User: The target is the transposase IS116/IS110/IS902 C-terminal domain-containing protein from Micromonosporaceae.

Target sequence: MRVEIAGGLGNREALRILHVCRRHYTDARTATVNLFKSLILTADDELRDQLRDLTTGQQVRQAADLTGTSPNDDTDATSALVRVRRTHLAELAVRILDLNRVLADNLKQIRTLVKAMCPALLNQPGIGPVTAAVALTAWSHPGRVRTEAAFAALAGVNPVPASSGRNVRHRLNRGGDRTLNSAIHTIAKSRQRCHQPTKDYIARRATEGRTPREAIRSLKRYIARQIWRTIQATP

Starting minibinder: MSLVEELVMKYGQEIINSGGGEAEEWKKLLLKALEEGKRRGATEEELAEFLKIVATLLNINYKYIVDPKAIKDLMEEAMREIRRR

All structures and effects on binding discussed here come from computation, not experiment.

In which direction does the variant with V8I, M9R and N17R push binding?

Model: Sharply downward, by prediction, so the starting design remains the running best. All three changes lie in the binder's first helix. Val8 rests against target Cys194 and Met9 against target Gln196, while Asn17 hydrogen-bonds to the backbone of target Leu122 and, through its own backbone, to target Arg111. The variant has no reliable placement on the target, so its contacts are unknown. Long, positive arginines may fit poorly here, but no single change can be blamed.

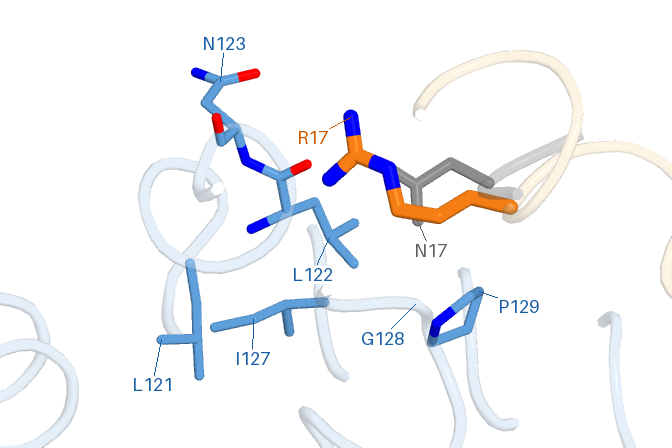
N17R overlaid on the earlier pose near target Leu122, Ile127 and Pro129, with the old side chain gray, the new one orange and target residues blue. Dashes in these pictures mark polar contacts in a single prediction; a bond that most other predictions lack is treated as absent in the text.

User: What do Y64N and K69R together do to the strength of the complex?

Model: Nothing notable in the prediction, and neither is kept. Binder Tyr64, in the loop after the third helix, only grazes target Thr26 and Thr30, and asparagine still grazes Thr26. In the binder's fourth helix, Lys69 brushes target residues 53 to 55, whereas arginine forms a hydrogen bond to target Asn34. That new bond brings no net benefit in this pairing.

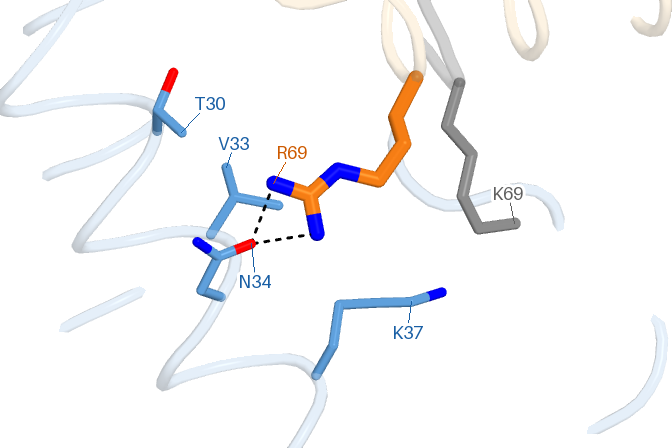
K69R, with the old binder overlaid on the new pose, beside target Val33, Asn34 and Lys37.

User: If we make T56S, do we lose affinity?

Model: No, predicted affinity holds about level, and the running best is unchanged. Thr56, in the binder's third helix, lies against target Arg193. Serine drops the methyl group but keeps the hydroxyl, which now hydrogen-bonds to that arginine. The exchange of packing for a polar contact seems roughly even.

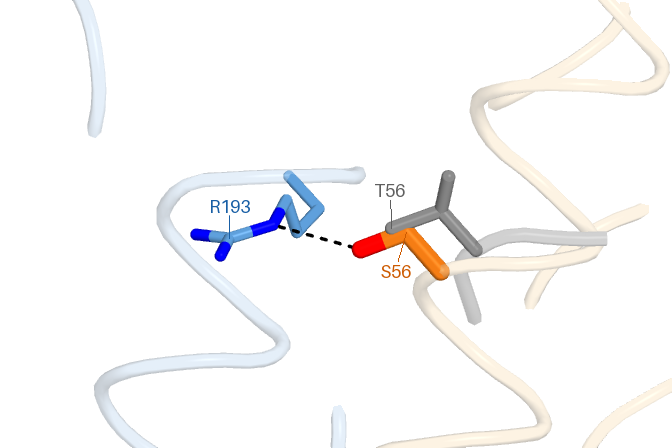
T56S beside target Arg193.

User: Is the combination of E5I, Q13N and I16N affinity-enhancing, affinity-reducing or affinity-neutral?

Model: Strongly affinity-reducing, as computed, so it is dropped. In the binder's first helix, Glu5 lightly touches target Gln196 and Lys199, and Ile16 skims the target loop from Gly126 to Pro129. Binder Gln13 is much more engaged, lying against target Pro125 and hydrogen-bonding to the backbone of Leu122, Gln124, Gly126 and Ile127. Asparagine has the same amide but is a carbon shorter, so it may fail to reach that backbone. This is only an inference, since the changes come together and the variant's position on the target is uncertain.

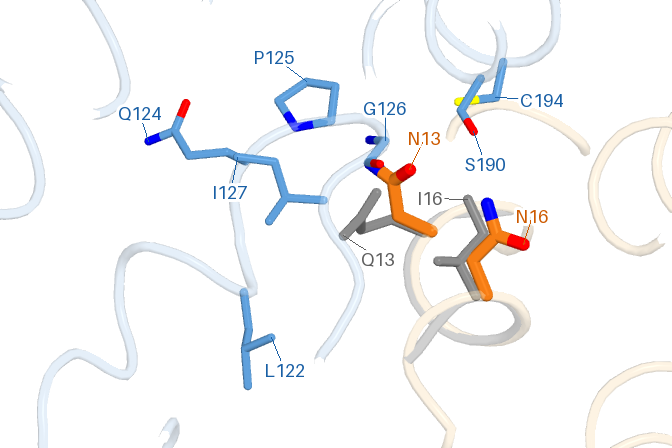
Q13N and I16N overlaid on the earlier pose, with target Leu122, Gln124 to Ile127, Ser190 and Cys194.

User: Claim: the I60L variant is a better binder than the running best. Agree or disagree?

Model: Agree, it is predicted to bind better, and it becomes the running best. Ile60, in the binder's third helix, sits against target Thr186 and Lys189. Leucine keeps Lys189 and trades Thr186 for Arg193. It is the same size but branches farther from the backbone, which may help it settle against the hydrocarbon stems of lysine and arginine. Leucine also tends to suit helices better.

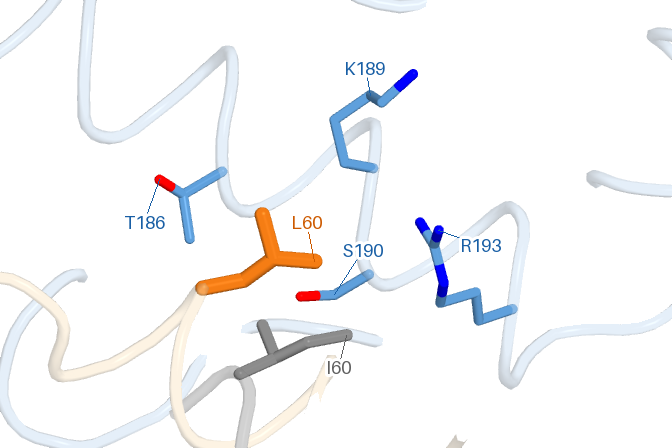
I60L among target Thr186, Lys189, Ser190 and Arg193.

User: Which way do Q13D, I65G and A70E move binding?

Model: Downward, by prediction, and they are discarded. In the running best, binder Gln13 bonds to the backbone of target Gln124, Gly126 and Ile127. Aspartate still touches Pro125 but keeps only the Gly126 bond, plausibly because it is shorter and cannot donate hydrogen bonds when charged. In the binder's loop, Ile65 rests on target Arg22, whereas glycine loses that contact and makes a backbone hydrogen bond to target Thr26. Glu70, replacing an unengaged alanine in the fourth helix, gains a salt bridge with target Arg29. The losses apparently outweigh the gains, though their shares are unknown.

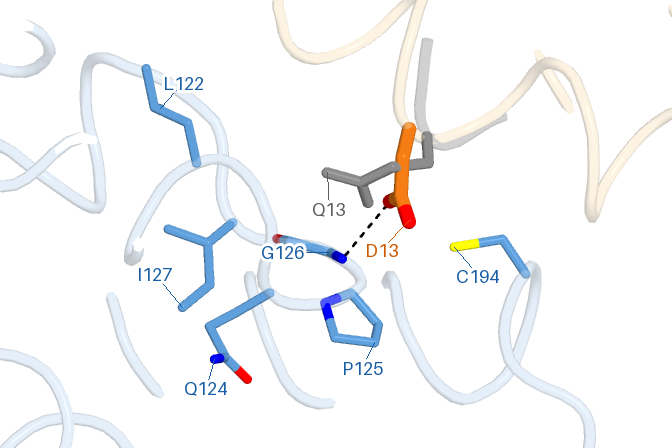
Q13D beside target Leu122 and Gln124 to Ile127.

User: How do V66P and E77Q affect the strength of the complex?

Model: The modelled strength hardly moves, so the running best stands. Binder Val66, in the loop, has no lasting target contact, and proline only brushes target Arg29. Position 77, in the fourth helix, stays unengaged with either residue. Meanwhile binder Lys69 comes close to target Lys37, a pairing of like charges that could offset any small benefit.

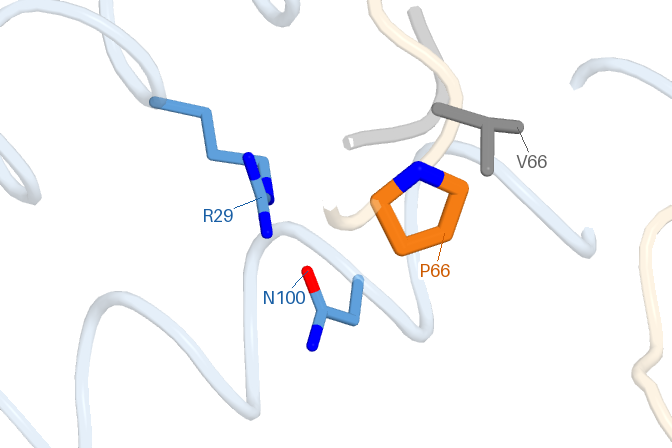
V66P, with the old binder overlaid on the new pose, near target Arg29 and Asn100.

User: If we make D67S and D73E, does affinity suffer?

Model: No, it is expected to stay about the same, and neither change is carried forward. In the running best, loop residue Asp67 has no stable target contact, and serine makes none either. Binder Asp73, in the fourth helix, touches target Thr55, and the longer glutamate adds a hydrogen bond to it. Binder Tyr64 also gains a backbone hydrogen bond to target Thr26. Such bonds may earn little when they merely replace bonds to water.

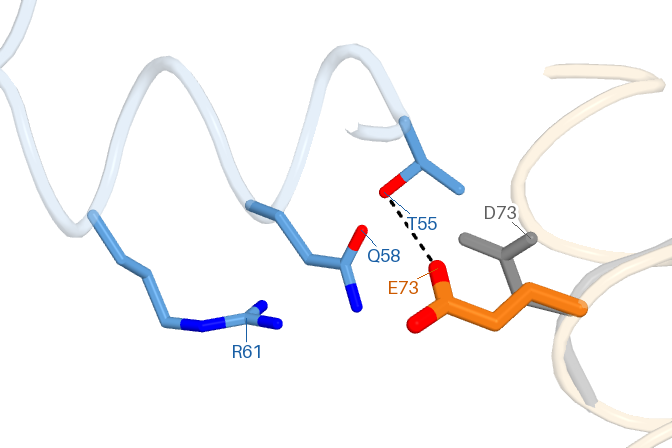
D73E, with the old binder overlaid on the new pose, near target Thr55, Gln58 and Arg61.

User: Categorise E5D with V66P and K69Q: affinity-enhancing, affinity-reducing or affinity-neutral?

Model: Affinity-enhancing in the prediction, and all three join Leu60 in the running best. Binder Glu5 has no consistent partner, but the shorter aspartate forms a salt bridge with target Lys199. Binder Pro66 now lies against target Arg29 and may stiffen the loop, although binder Ile65 loses its contact with target Arg22. Gln69 only grazes target Thr55, but it removes a positive charge from a binder facing a basic surface. V66P brought no gain alongside E77Q, so the credit belongs to this combination as a whole.

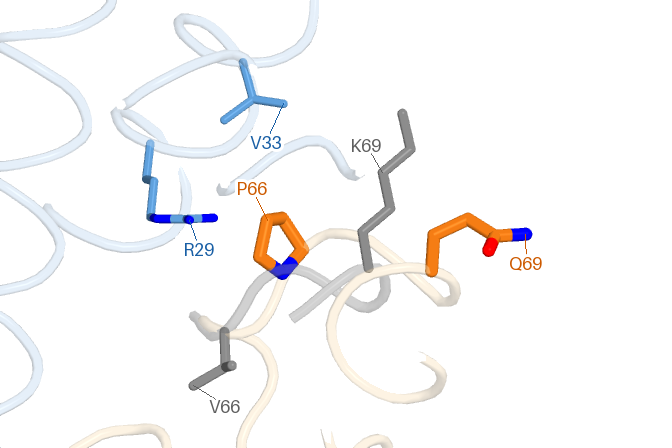
K69Q and V66P, with the old binder overlaid on the new pose, near target Arg29 and Val33.

User: Claim: the variant with L57F and Y62P binds better than the running best. Agree or disagree?

Model: Disagree; it is predicted to bind far worse and is set aside. Leu57, in the binder's third helix, nestles among target Ser190, Arg193 and Cys194, and binder Tyr62, in the following loop, leans on target Leu107. No dependable binding arrangement emerges for the variant. Phenylalanine may be too bulky for leucine's site, while proline removes an aromatic surface and constrains the backbone. Either could contribute.

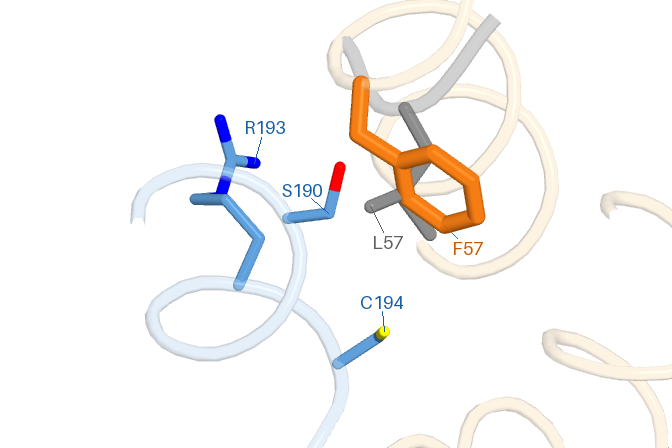
L57F with target Ser190, Arg193 and Cys194.

User: In which direction do T56S, L57F and K63E push binding?

Model: Steeply downward, as modelled, so none is kept. Binder Ser56 touches target Arg193 and hydrogen-bonds to it, and loop position 63 stays clear of the target as lysine or glutamate. Binder Phe57 retains target Arg193 and Cys194 but loses Ser190. Since T56S alone was neutral earlier and both L57F variants fare badly, a poor fit of the rigid ring is the likeliest explanation, though L57F is not isolated.

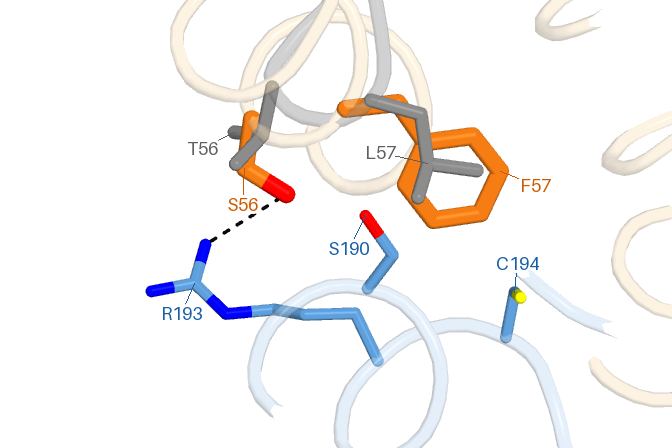
L57F and T56S beside target Ser190, Arg193 and Cys194.

User: What do D5E, N17Y and Y62P do to the strength of the complex?

Model: They weaken it greatly in the prediction, and the running best stays. These changes replace binder Asp5, which pairs with target Lys199, Asn17, which bonds to the backbone of target Leu122, and Tyr62, which contacts target Leu107. The variant cannot be placed with any certainty. Glu5 was tolerated in earlier designs, so suspicion falls more on the large ring at 17 or the proline at 62.

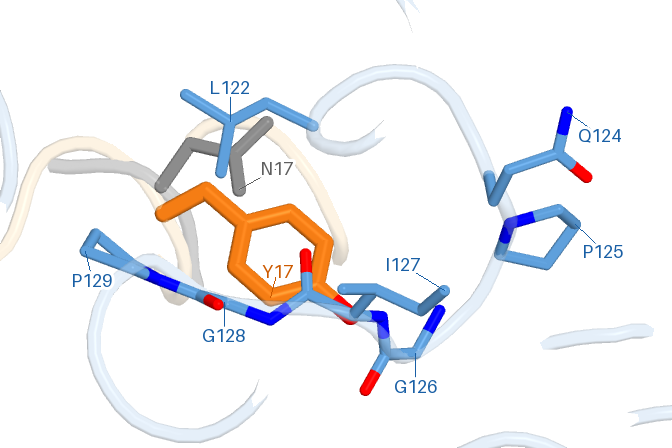
N17Y overlaid on the earlier pose, beside target Leu122 and Gln124 to Pro129.

User: If we make N17W, N61S and Y62M, do we lose affinity?

Model: Yes, predicted affinity falls a long way, and the variant is dropped. Besides Asn17 and Tyr62, it replaces Asn61 in the binder's third helix, which hydrogen-bonds to target Ser190. Again there is no trustworthy pose. Serine may be too short for that bond, and methionine lacks tyrosine's flat ring. Arginine, tyrosine and tryptophan at 17 all accompany large losses, suggesting limited room, but always alongside other changes.

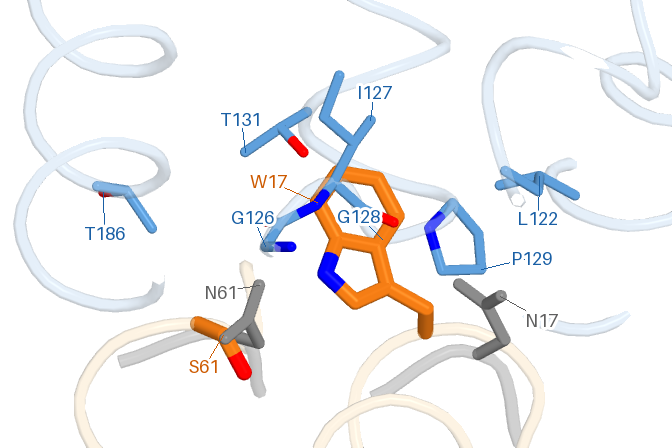
N17W and N61S overlaid on the earlier pose, near target Leu122, Gly126 to Pro129, Thr131 and Thr186.

User: On the current running best, is T56S alone affinity-enhancing, affinity-reducing or affinity-neutral?

Model: Affinity-neutral, as computed, so Thr56 stays. Binder Ser56 again swaps threonine's packing against target Arg193 for a hydrogen bond. Having Leu60 nearby does not appear to alter that balance.

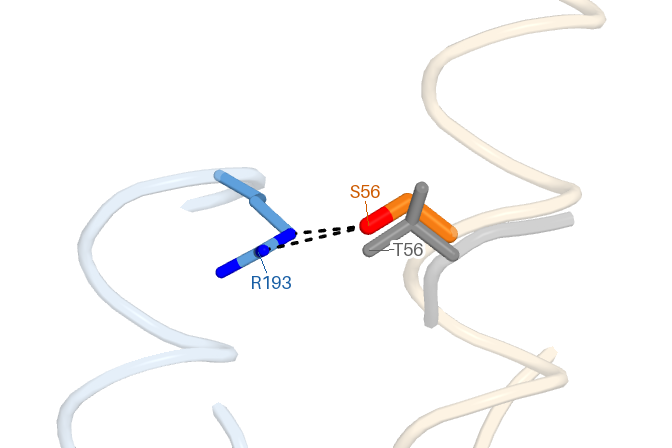
T56S next to target Arg193.

User: Claim: V8A with T56S gives a better binder than the running best. Agree or disagree?

Model: Agree, predicted binding improves, and both changes are kept. Binder Ala8 still touches target Cys194, and Ser56 bonds to target Arg193. Binder Ile53 gains contact with Arg193, while binder Asn17 stops resting against target Leu122. Because T56S alone was neutral on this background, adding V8A makes the difference, though it may depend on the serine. The smaller, helix-favoring alanine perhaps lets the binder seat more snugly.

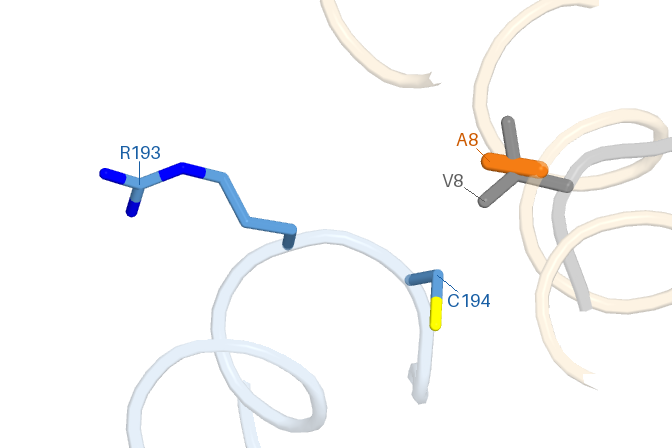
V8A near target Arg193 and Cys194.

User: Which design is best overall, and what does this target want from a binder?

Model: The last variant is best. It carries E5D, V8A, T56S, I60L, V66P and K69Q, and is predicted to bind far better than the start, with a confidently modelled interface.

Final sequence: MSLVDELAMKYGQEIINSGGGEAEEWKKLLLKALEEGKRRGATEEELAEFLKIVASLLNLNYKYIPDPQAIKDLMEEAMREIRRR

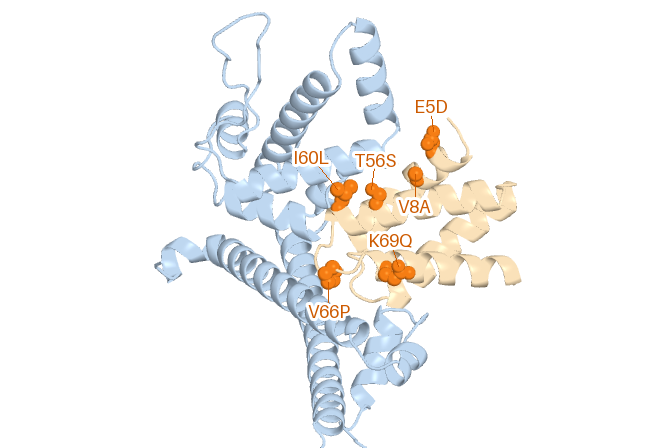
The final complex, with the target pale blue, the binder pale orange and side chains that differ from the start as orange spheres.

The predictions favor polar amides against the exposed backbone from target Leu122 to Ile127, supplied by binder Gln13 and Asn17. Along target Lys189 to Cys194, they favor leucines at binder positions 57 and 60, a small residue at 8, serine or threonine at 56, and Asn61 bonding to target Ser190. In the binder's loop, Tyr62 covers target Leu107, and Tyr64 and Pro66 lie along the target helix from Arg22 to Thr30. Acidic binder residues complement the basic surface, with Asp5, Glu22 and Asp67 pairing with target Lys199, Lys108 and Lys37 respectively.

The predictions argue against shortening Gln13, enlarging Asn17, placing phenylalanine at 57 or replacing Tyr62, although each warning rests on combined changes. Extra hydrogen bonds often make little computed difference, so the predictions favor close fit and matching charge over simply adding polar contacts.